Scientist: The target is an HTH araC/xylS-type domain-containing protein: MARLEQHAPRLSATGGLCPRRERIAKQLILANLGESLAIADLAQACALSRSHFSRALKCTTGLSPQEWIREQRIQRAKELITGSRLSLTQISLECGFCDQAHFCHMFTRSEGVNPMTWRNHQLRHKPQVIAA

The starting minibinder is: SPEIEEAFDEVRREMKEIFPYLSEEKAIAMDSTFGAVVRQYRETGDAKQALRMLKLLRRLLKKYASEIPPESVERLERAFDRLEELLEEEV

Predicted structure:
């Protein structure tokens, strides 16, 4: 019996996007935040058809490709808020939002609070490791 | 085309020179995206698709350039320029 296991790594989830391909897709999104990024191009970089990529991504993440790209943009914004001196205006443009108002809206929908409030909460509640 | 295959080899050599400066995930992304450039050219013969993937590869390099010695970035950019020129002639 010829099994798919001989053609696919046993570490990849059946029907899902393996960690290697997920990392490739994430890097391409991060390099193209302010640009139109075709789902077909992500799939090609992963050596998958567009339909296979979309199904595998949904299986792994529960999200459509468009939803997943938006999530990556918000996650990158959170990293920039805590790890840089960029203004919220600069962060919004860096992450591919048309302006700060649009960024604040989408961030609030995702995180439940606006980015300024979220930043202040992170800074105030960011513990210093003082023990021993 | 022998010229294009030589340009692929040059890009591959220069990419391997920069991989030690990158995290594993970044090097994998560049390697896989270059693989897509080569596959699109060889399998479709459609240089437009290879150029689309090359554009993505250039953006990865631009994103990572601050982590790489400037002269290594310049050599890889020149290799990309030569490959791009050859592919554009086939469009």
């Amino acid at each position: 019996m010829a099994r798919l296991e001989q053609h696919a790594p046993r570490l990849s989830a059946t029907g899902g996007l393996c960690p290697r391909r997920e990392r490739i897709a994430k890097q391409l999104i991060l390099a193209n935040l302010g640009e139109s990024l075709a789902i077909a191009d992500l799939a090609q970089a992963c050596a998958l058809s567009r339909s296979h990529f979309s199904r595998a991504l949904k299986c792994t993440t529960g999200l459509s490709p468009q939803e997943w790209i938006r999530e990556q943009r918000i996650q990158r914004a959170k990293e920039l808020i805590t790890g840089s001196r960029l203004s919220l205006t600069q962060i919004s443009l860096e992450c591919g939002f048309c302006d700060q108002a649009h960024f604040c809206h989408m961030f609030t929908r995702s995180e439940g609070v606006n980015p300024m409030t979220w930043r202040n909460h992170q800074l105030r509640h960011k513990p210093q490791v003082i023990a021993a | 085309s022998p010229e294009i295959e030589e340009a692929f080899d040059e890009v591959r050599r220069e990419m391997k020179e920069i991989f030690p400066y990158l995290s594993e995930e970044k090097a994998i992304a560049m390697d896989s995206t270059f693989g897509a450039v080569v596959r699109q050219y060889r399998e479709t013969g459609d240089a437009k698709q290879a150029l689309r993937m090359l554009k993505l590869l250039r953006r990865l390099l631009k994103k990572y350039a601050s982590e790489i010695p400037p002269e290594s970035v310049e050599r890889l950019e020149r290799a990309f320029d030569r490959l791009e020129e050859l592919l554009e002639e086939e469009v």

All structures and outcomes here are computed, with no binder made or measured.

What happens in the first round, with binder swaps I28->Q and A29->Y?

Colleague: They bring a large predicted loss. Binder I28 originally rests against target R20 and I24, and binder A29 against target Q27. The variant has no reliable placement, so its contacts are unknown.

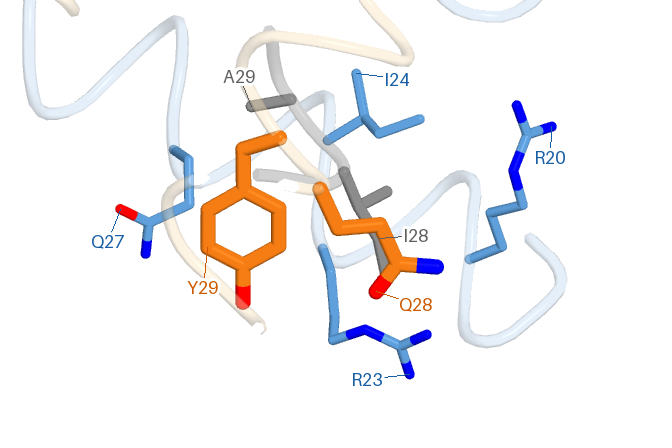
Binder swaps I28->Q and A29->Y, with old side chains gray, new ones orange, and target R20, R23, I24 and Q27 blue. These views use one predicted model apiece and draw its polar contacts as dashes; the description keeps to bonds found in a majority of the models.

Scientist: What about S32->M with R59->H?

Colleague: Computed binding goes down sharply. M32 still touches target I24 but loses serine's hydrogen bond to the target A45 backbone. H59 keeps a hydrogen bond to target N32 but gives up the salt bridge to E35. Either polar loss could contribute.

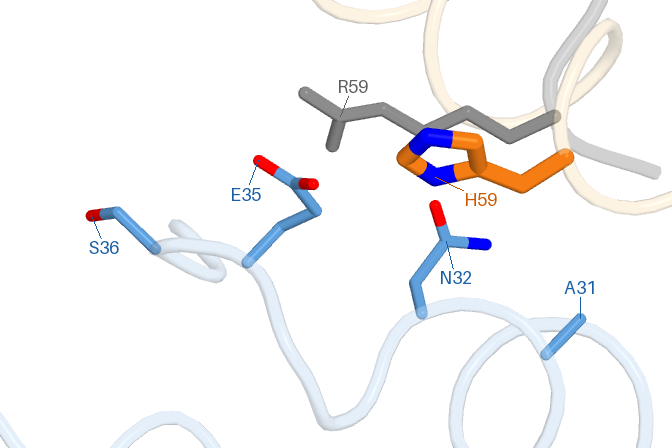
R59->H beside target A31, N32, E35 and S36.

Scientist: And R39->W with R59->K?

Colleague: That pair is expected to reduce affinity greatly. W39 touches target L4, abandoning arginine's contact with A47 and hydrogen bond to the Q44 backbone. K59 preserves the polar links to target N32 and E35, so I suspect the tryptophan, though neither swap is isolated.

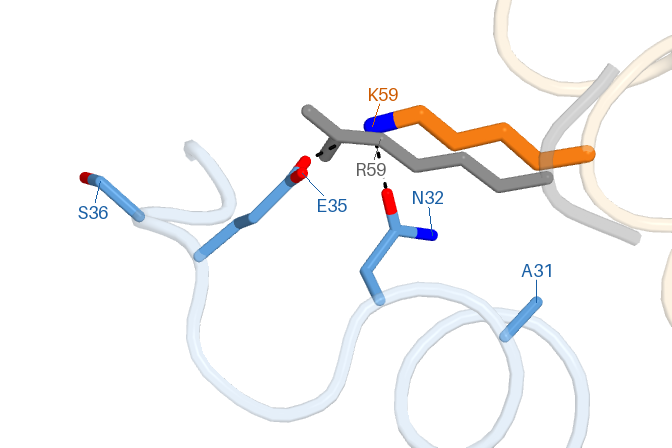
R59->K near target A31, N32, E35 and S36.

Scientist: How do L56->Y and L60->V fare?

Colleague: The design is predicted to bind far worse. These leucines in the binder's third helix cover target L28, with one also reaching D41 and the other Q27. No dependable pose emerges afterward; enlarging one side chain while shortening the other may spoil the fit.

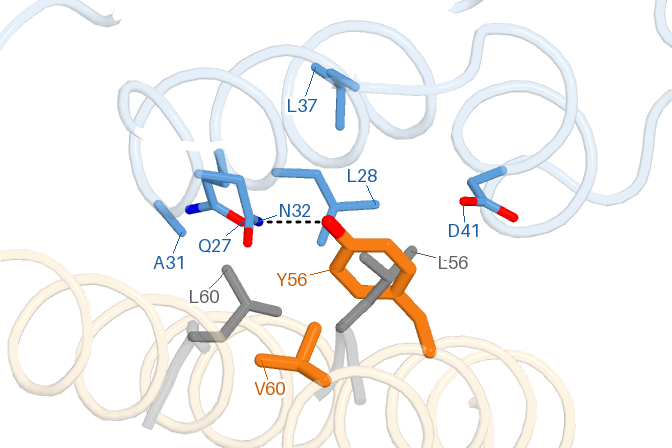
L56->Y and L60->V with target Q27, L28, A31, N32, L37 and D41.

Scientist: What do I28->M and A29->R do?

Colleague: They give another large predicted loss. The original packing against target R20, I24 and Q27 gives way to an uncertain arrangement. A long arginine may be hard to fit where alanine sits.

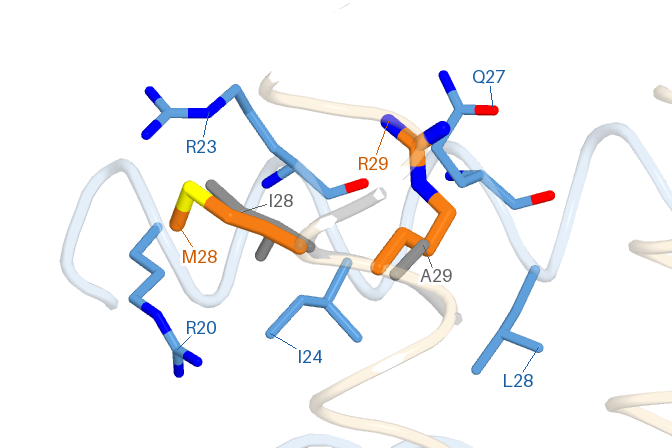
I28->M and A29->R overlaid on the earlier pose, with target R20, R23, I24, Q27 and L28.

Scientist: And E25->L together with R39->Q?

Colleague: Expected affinity falls steeply. In the baseline, binder E25 only grazes target R23 and Q27, while binder R39 hydrogen-bonds to the target Q44 backbone. Both swaps remove a charge, but without a trustworthy pose the cause stays open.

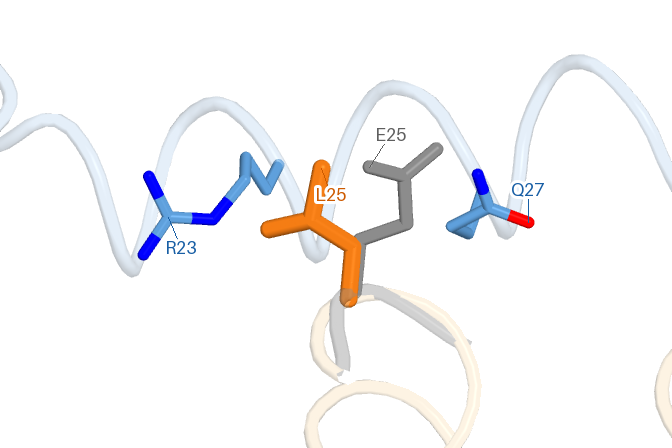
E25->L laid onto the earlier pose beside target R23 and Q27.

Scientist: Suppose the swaps are E25->Q and L60->G?

Colleague: Computed binding goes far down, and the binder cannot be placed with confidence. Glycine removes the side chain that meets target Q27 and L28, and it can loosen a helix. That plausibly matters more than altering the marginal contacts of binder E25.

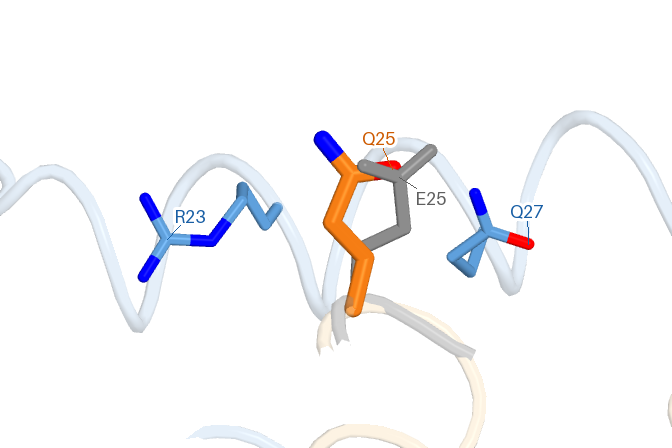
E25->Q superimposed on the earlier pose near target R23 and Q27.

Scientist: What comes of R39->F with L60->V?

Colleague: A large loss is predicted. F39 cannot make arginine's hydrogen bond and finds no lasting partner. V60 touches target A31 instead of Q27 and L28, and binder L56 also leaves target L28. Both contacting helices appear to lose some hold.

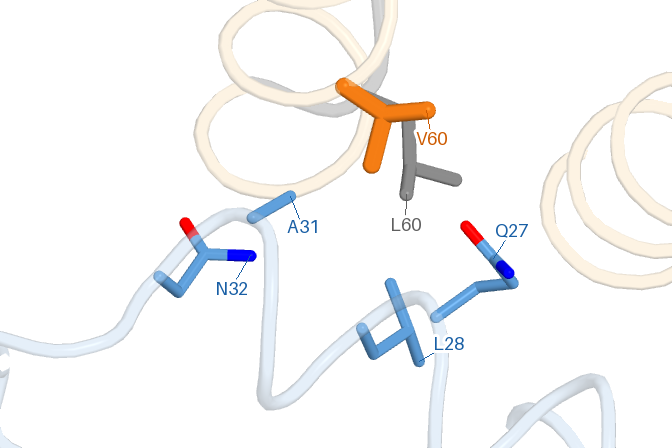
L60->V among target Q27, L28, A31 and N32.

Scientist: How about I28->Y and L56->V?

Colleague: This variant is predicted to bind much worse. The binder shifts, and Y28 only brushes target L30 and A31, away from R20 and I24. V56 keeps target L28 but loses D41, while binder S32 loses its hydrogen bond to target A45. Tyrosine's bulk may help displace the binder.

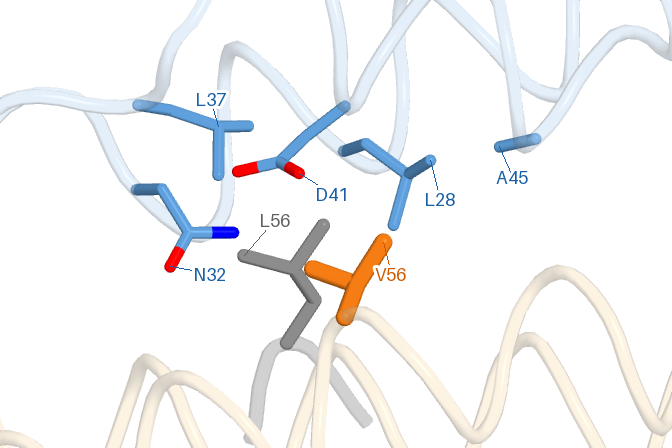
L56->V with target L28, N32, L37, D41 and A45.

Scientist: And I28->D with R59->N?

Colleague: Together they are expected to enhance affinity, and both enter the baseline. D28 gives up target I24 but adds a salt bridge to R20, suggesting that a negative charge suits this spot. N59 hydrogen-bonds to target N32 and E35, while binder K55 takes over the salt bridge to E35. Binder E25 also pairs with target R23. These polar links may outweigh some lost packing, though neither swap can claim the gain alone.

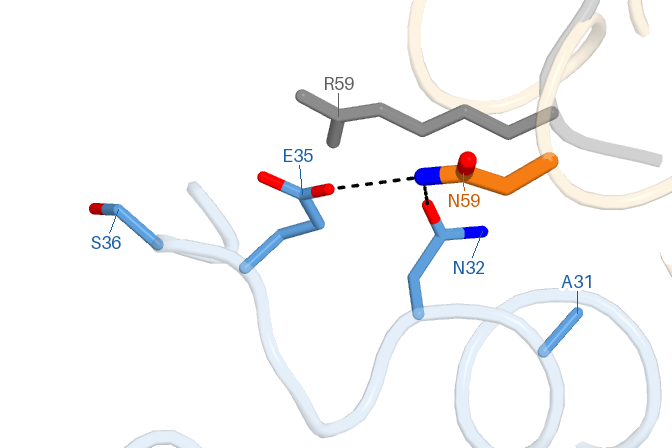
R59->N alongside target A31, N32, E35 and S36.

Scientist: On that baseline, what do E17->R and K63->Y do?

Colleague: Computed binding goes down. Binder position 17 has no persistent contact either way. Y63 keeps lysine's contact with target A31 and adds L30, but binder L56 loses its packing and backbone hydrogen bond with target N32. That loss may offset the added contacts.

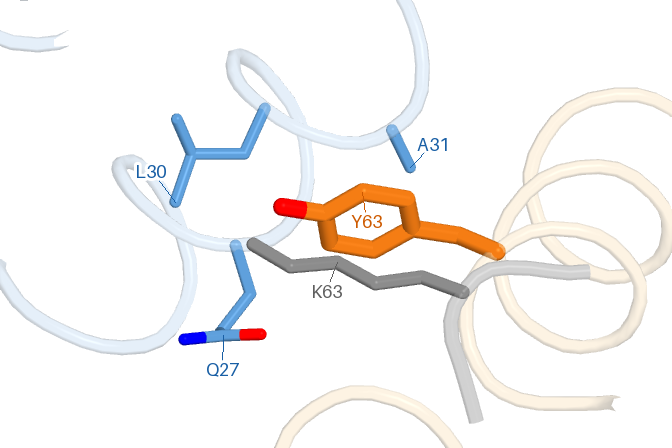
K63->Y near target Q27, L30 and A31.

Scientist: What about A29->V with K55->R?

Colleague: This is a predicted gain, so both swaps join the baseline. Where alanine touches only target Q27, V29 reaches R23, I24 and Q27. R55 loses lysine's salt bridge and barely reaches target N32 and E35. Binder S32 also moves its hydrogen bond from target A45 to R20. Valine's compact hydrophobic branch seems the likelier benefit, but the swaps come together.

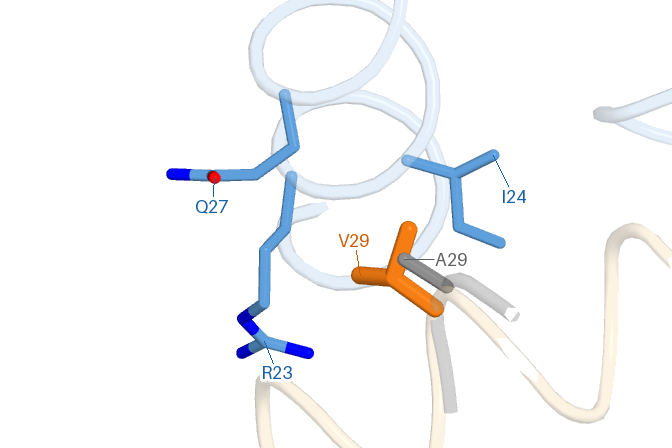
A29->V beside target R23, I24 and Q27.

Scientist: How does a round with V29->K and Q49->L go?

Colleague: It is expected to reduce affinity severely. The swaps replace the valine nestled against target R23, I24 and Q27, and the glutamine that hydrogen-bonds to target D41. No credible pose results. Lysine's length and charge may be unwelcome near target R23, and leucine's side chain cannot hydrogen-bond.

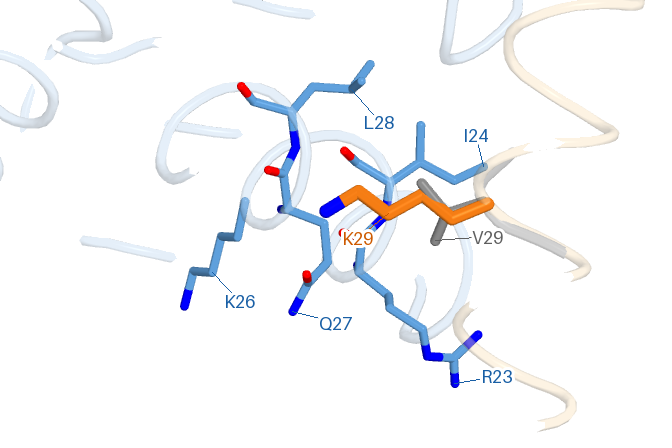
V29->K overlaid on the earlier pose, with target R23, I24, K26, Q27 and L28.

Scientist: And A36->S with R52->E?

Colleague: Predicted binding is essentially unchanged, so the baseline stays. S36 keeps alanine's contact with target A45 and adds a hydrogen bond to its backbone. E52 replaces a salt bridge to target D41 with a nearby like charge, while binder R55 gains a hydrogen bond to the target S36 backbone. The effects may cancel.

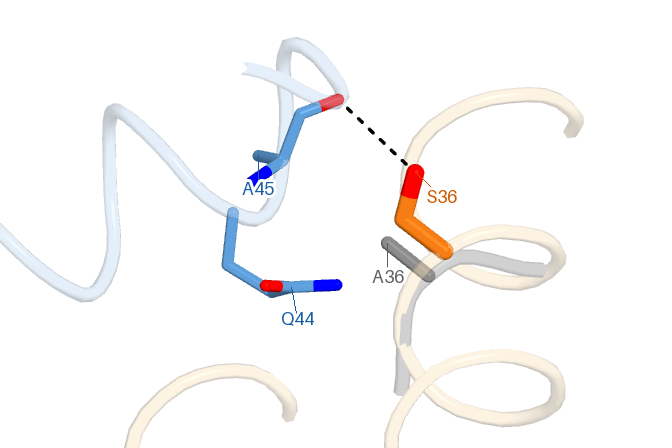
A36->S next to target Q44 and A45.

Scientist: What follows from R55->Y and L60->S?

Colleague: The binder is predicted to bind far worse. Y55 gains packing and a hydrogen bond with target E35, but binder N59 loses its own bond to that residue. S60 only skims the surface where leucine lies against target Q27 and A31, so a small polar side chain probably covers it poorly.

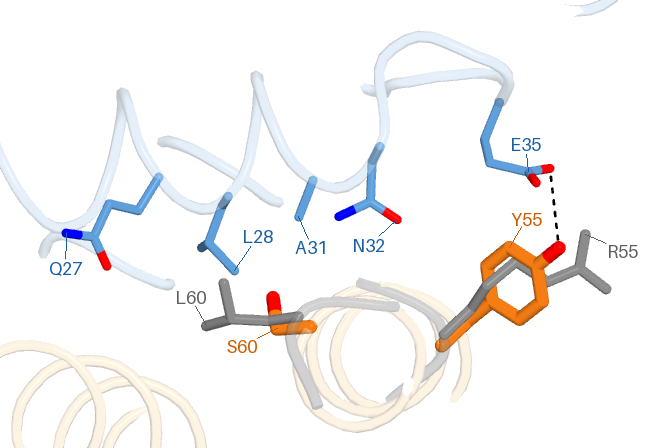
R55->Y and L60->S with target Q27, L28, A31, N32 and E35.

Scientist: And V29->F with L60->G?

Colleague: There is a large predicted loss. F29 keeps target Q27 but trades R23 and I24 for L28 and A31, while G60 loses target Q27 and hardly reaches A31. Hydrogen bonds from binder S32 to target R20 and binder Q49 to target D41 disappear. The ring apparently cannot make up for the lost valine and leucine packing.

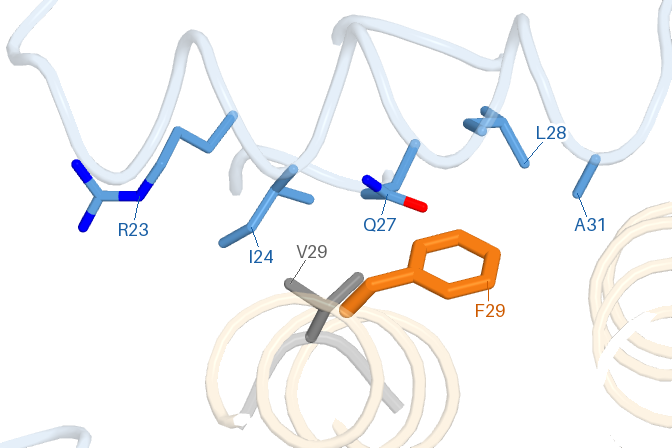
V29->F among target R23, I24, Q27, L28 and A31.

Scientist: Which design comes out best overall?

Colleague: The one carrying I28->D, A29->V, K55->R and R59->N, predicted to bind far better than the start, with a confidently modelled interface: SPEIEEAFDEVRREMKEIFPYLSEEKADVMDSTFGAVVRQYRETGDAKQALRMLRLLRNLLKKYASEIPPESVERLERAFDRLEELLEEEV

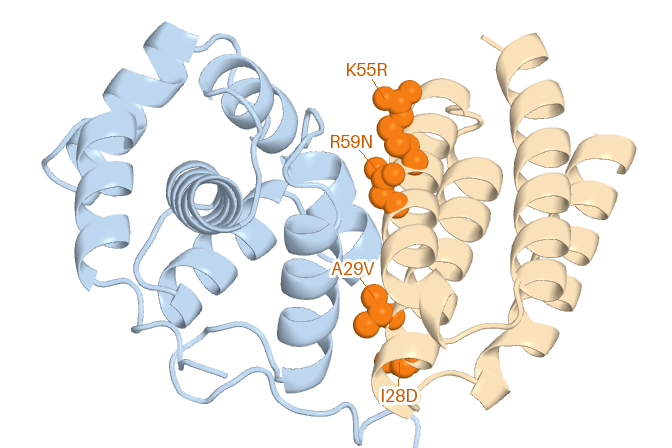
The whole final complex, with the target pale blue, the binder pale orange, and side chains that differ from the start as orange spheres.

Scientist: So what does this target want from a binder?

Colleague: On the binder's second helix, the predictions favor an acidic D28 facing target R20, a small polar S32 bonding to that same arginine, and a compact hydrophobic V29 against target R23, I24 and Q27.

On the third helix, they favor substantial nonpolar side chains: M53 against target D41, Q44 and A45, and L60 against target Q27 and A31. Polar partners surround these. Binder Q49 and R52 engage target D41, binder N59 bonds to target N32 and E35, the binder L56 backbone bonds to target N32, and binder Y64 bonds to target Q27.

The predictions disfavor long or aromatic side chains at binder position 29 and smaller ones at 60. Replacing binder R39 in the starting design also repeatedly accompanies predicted losses. Because every swap comes paired with another, these preferences for single positions remain inferences.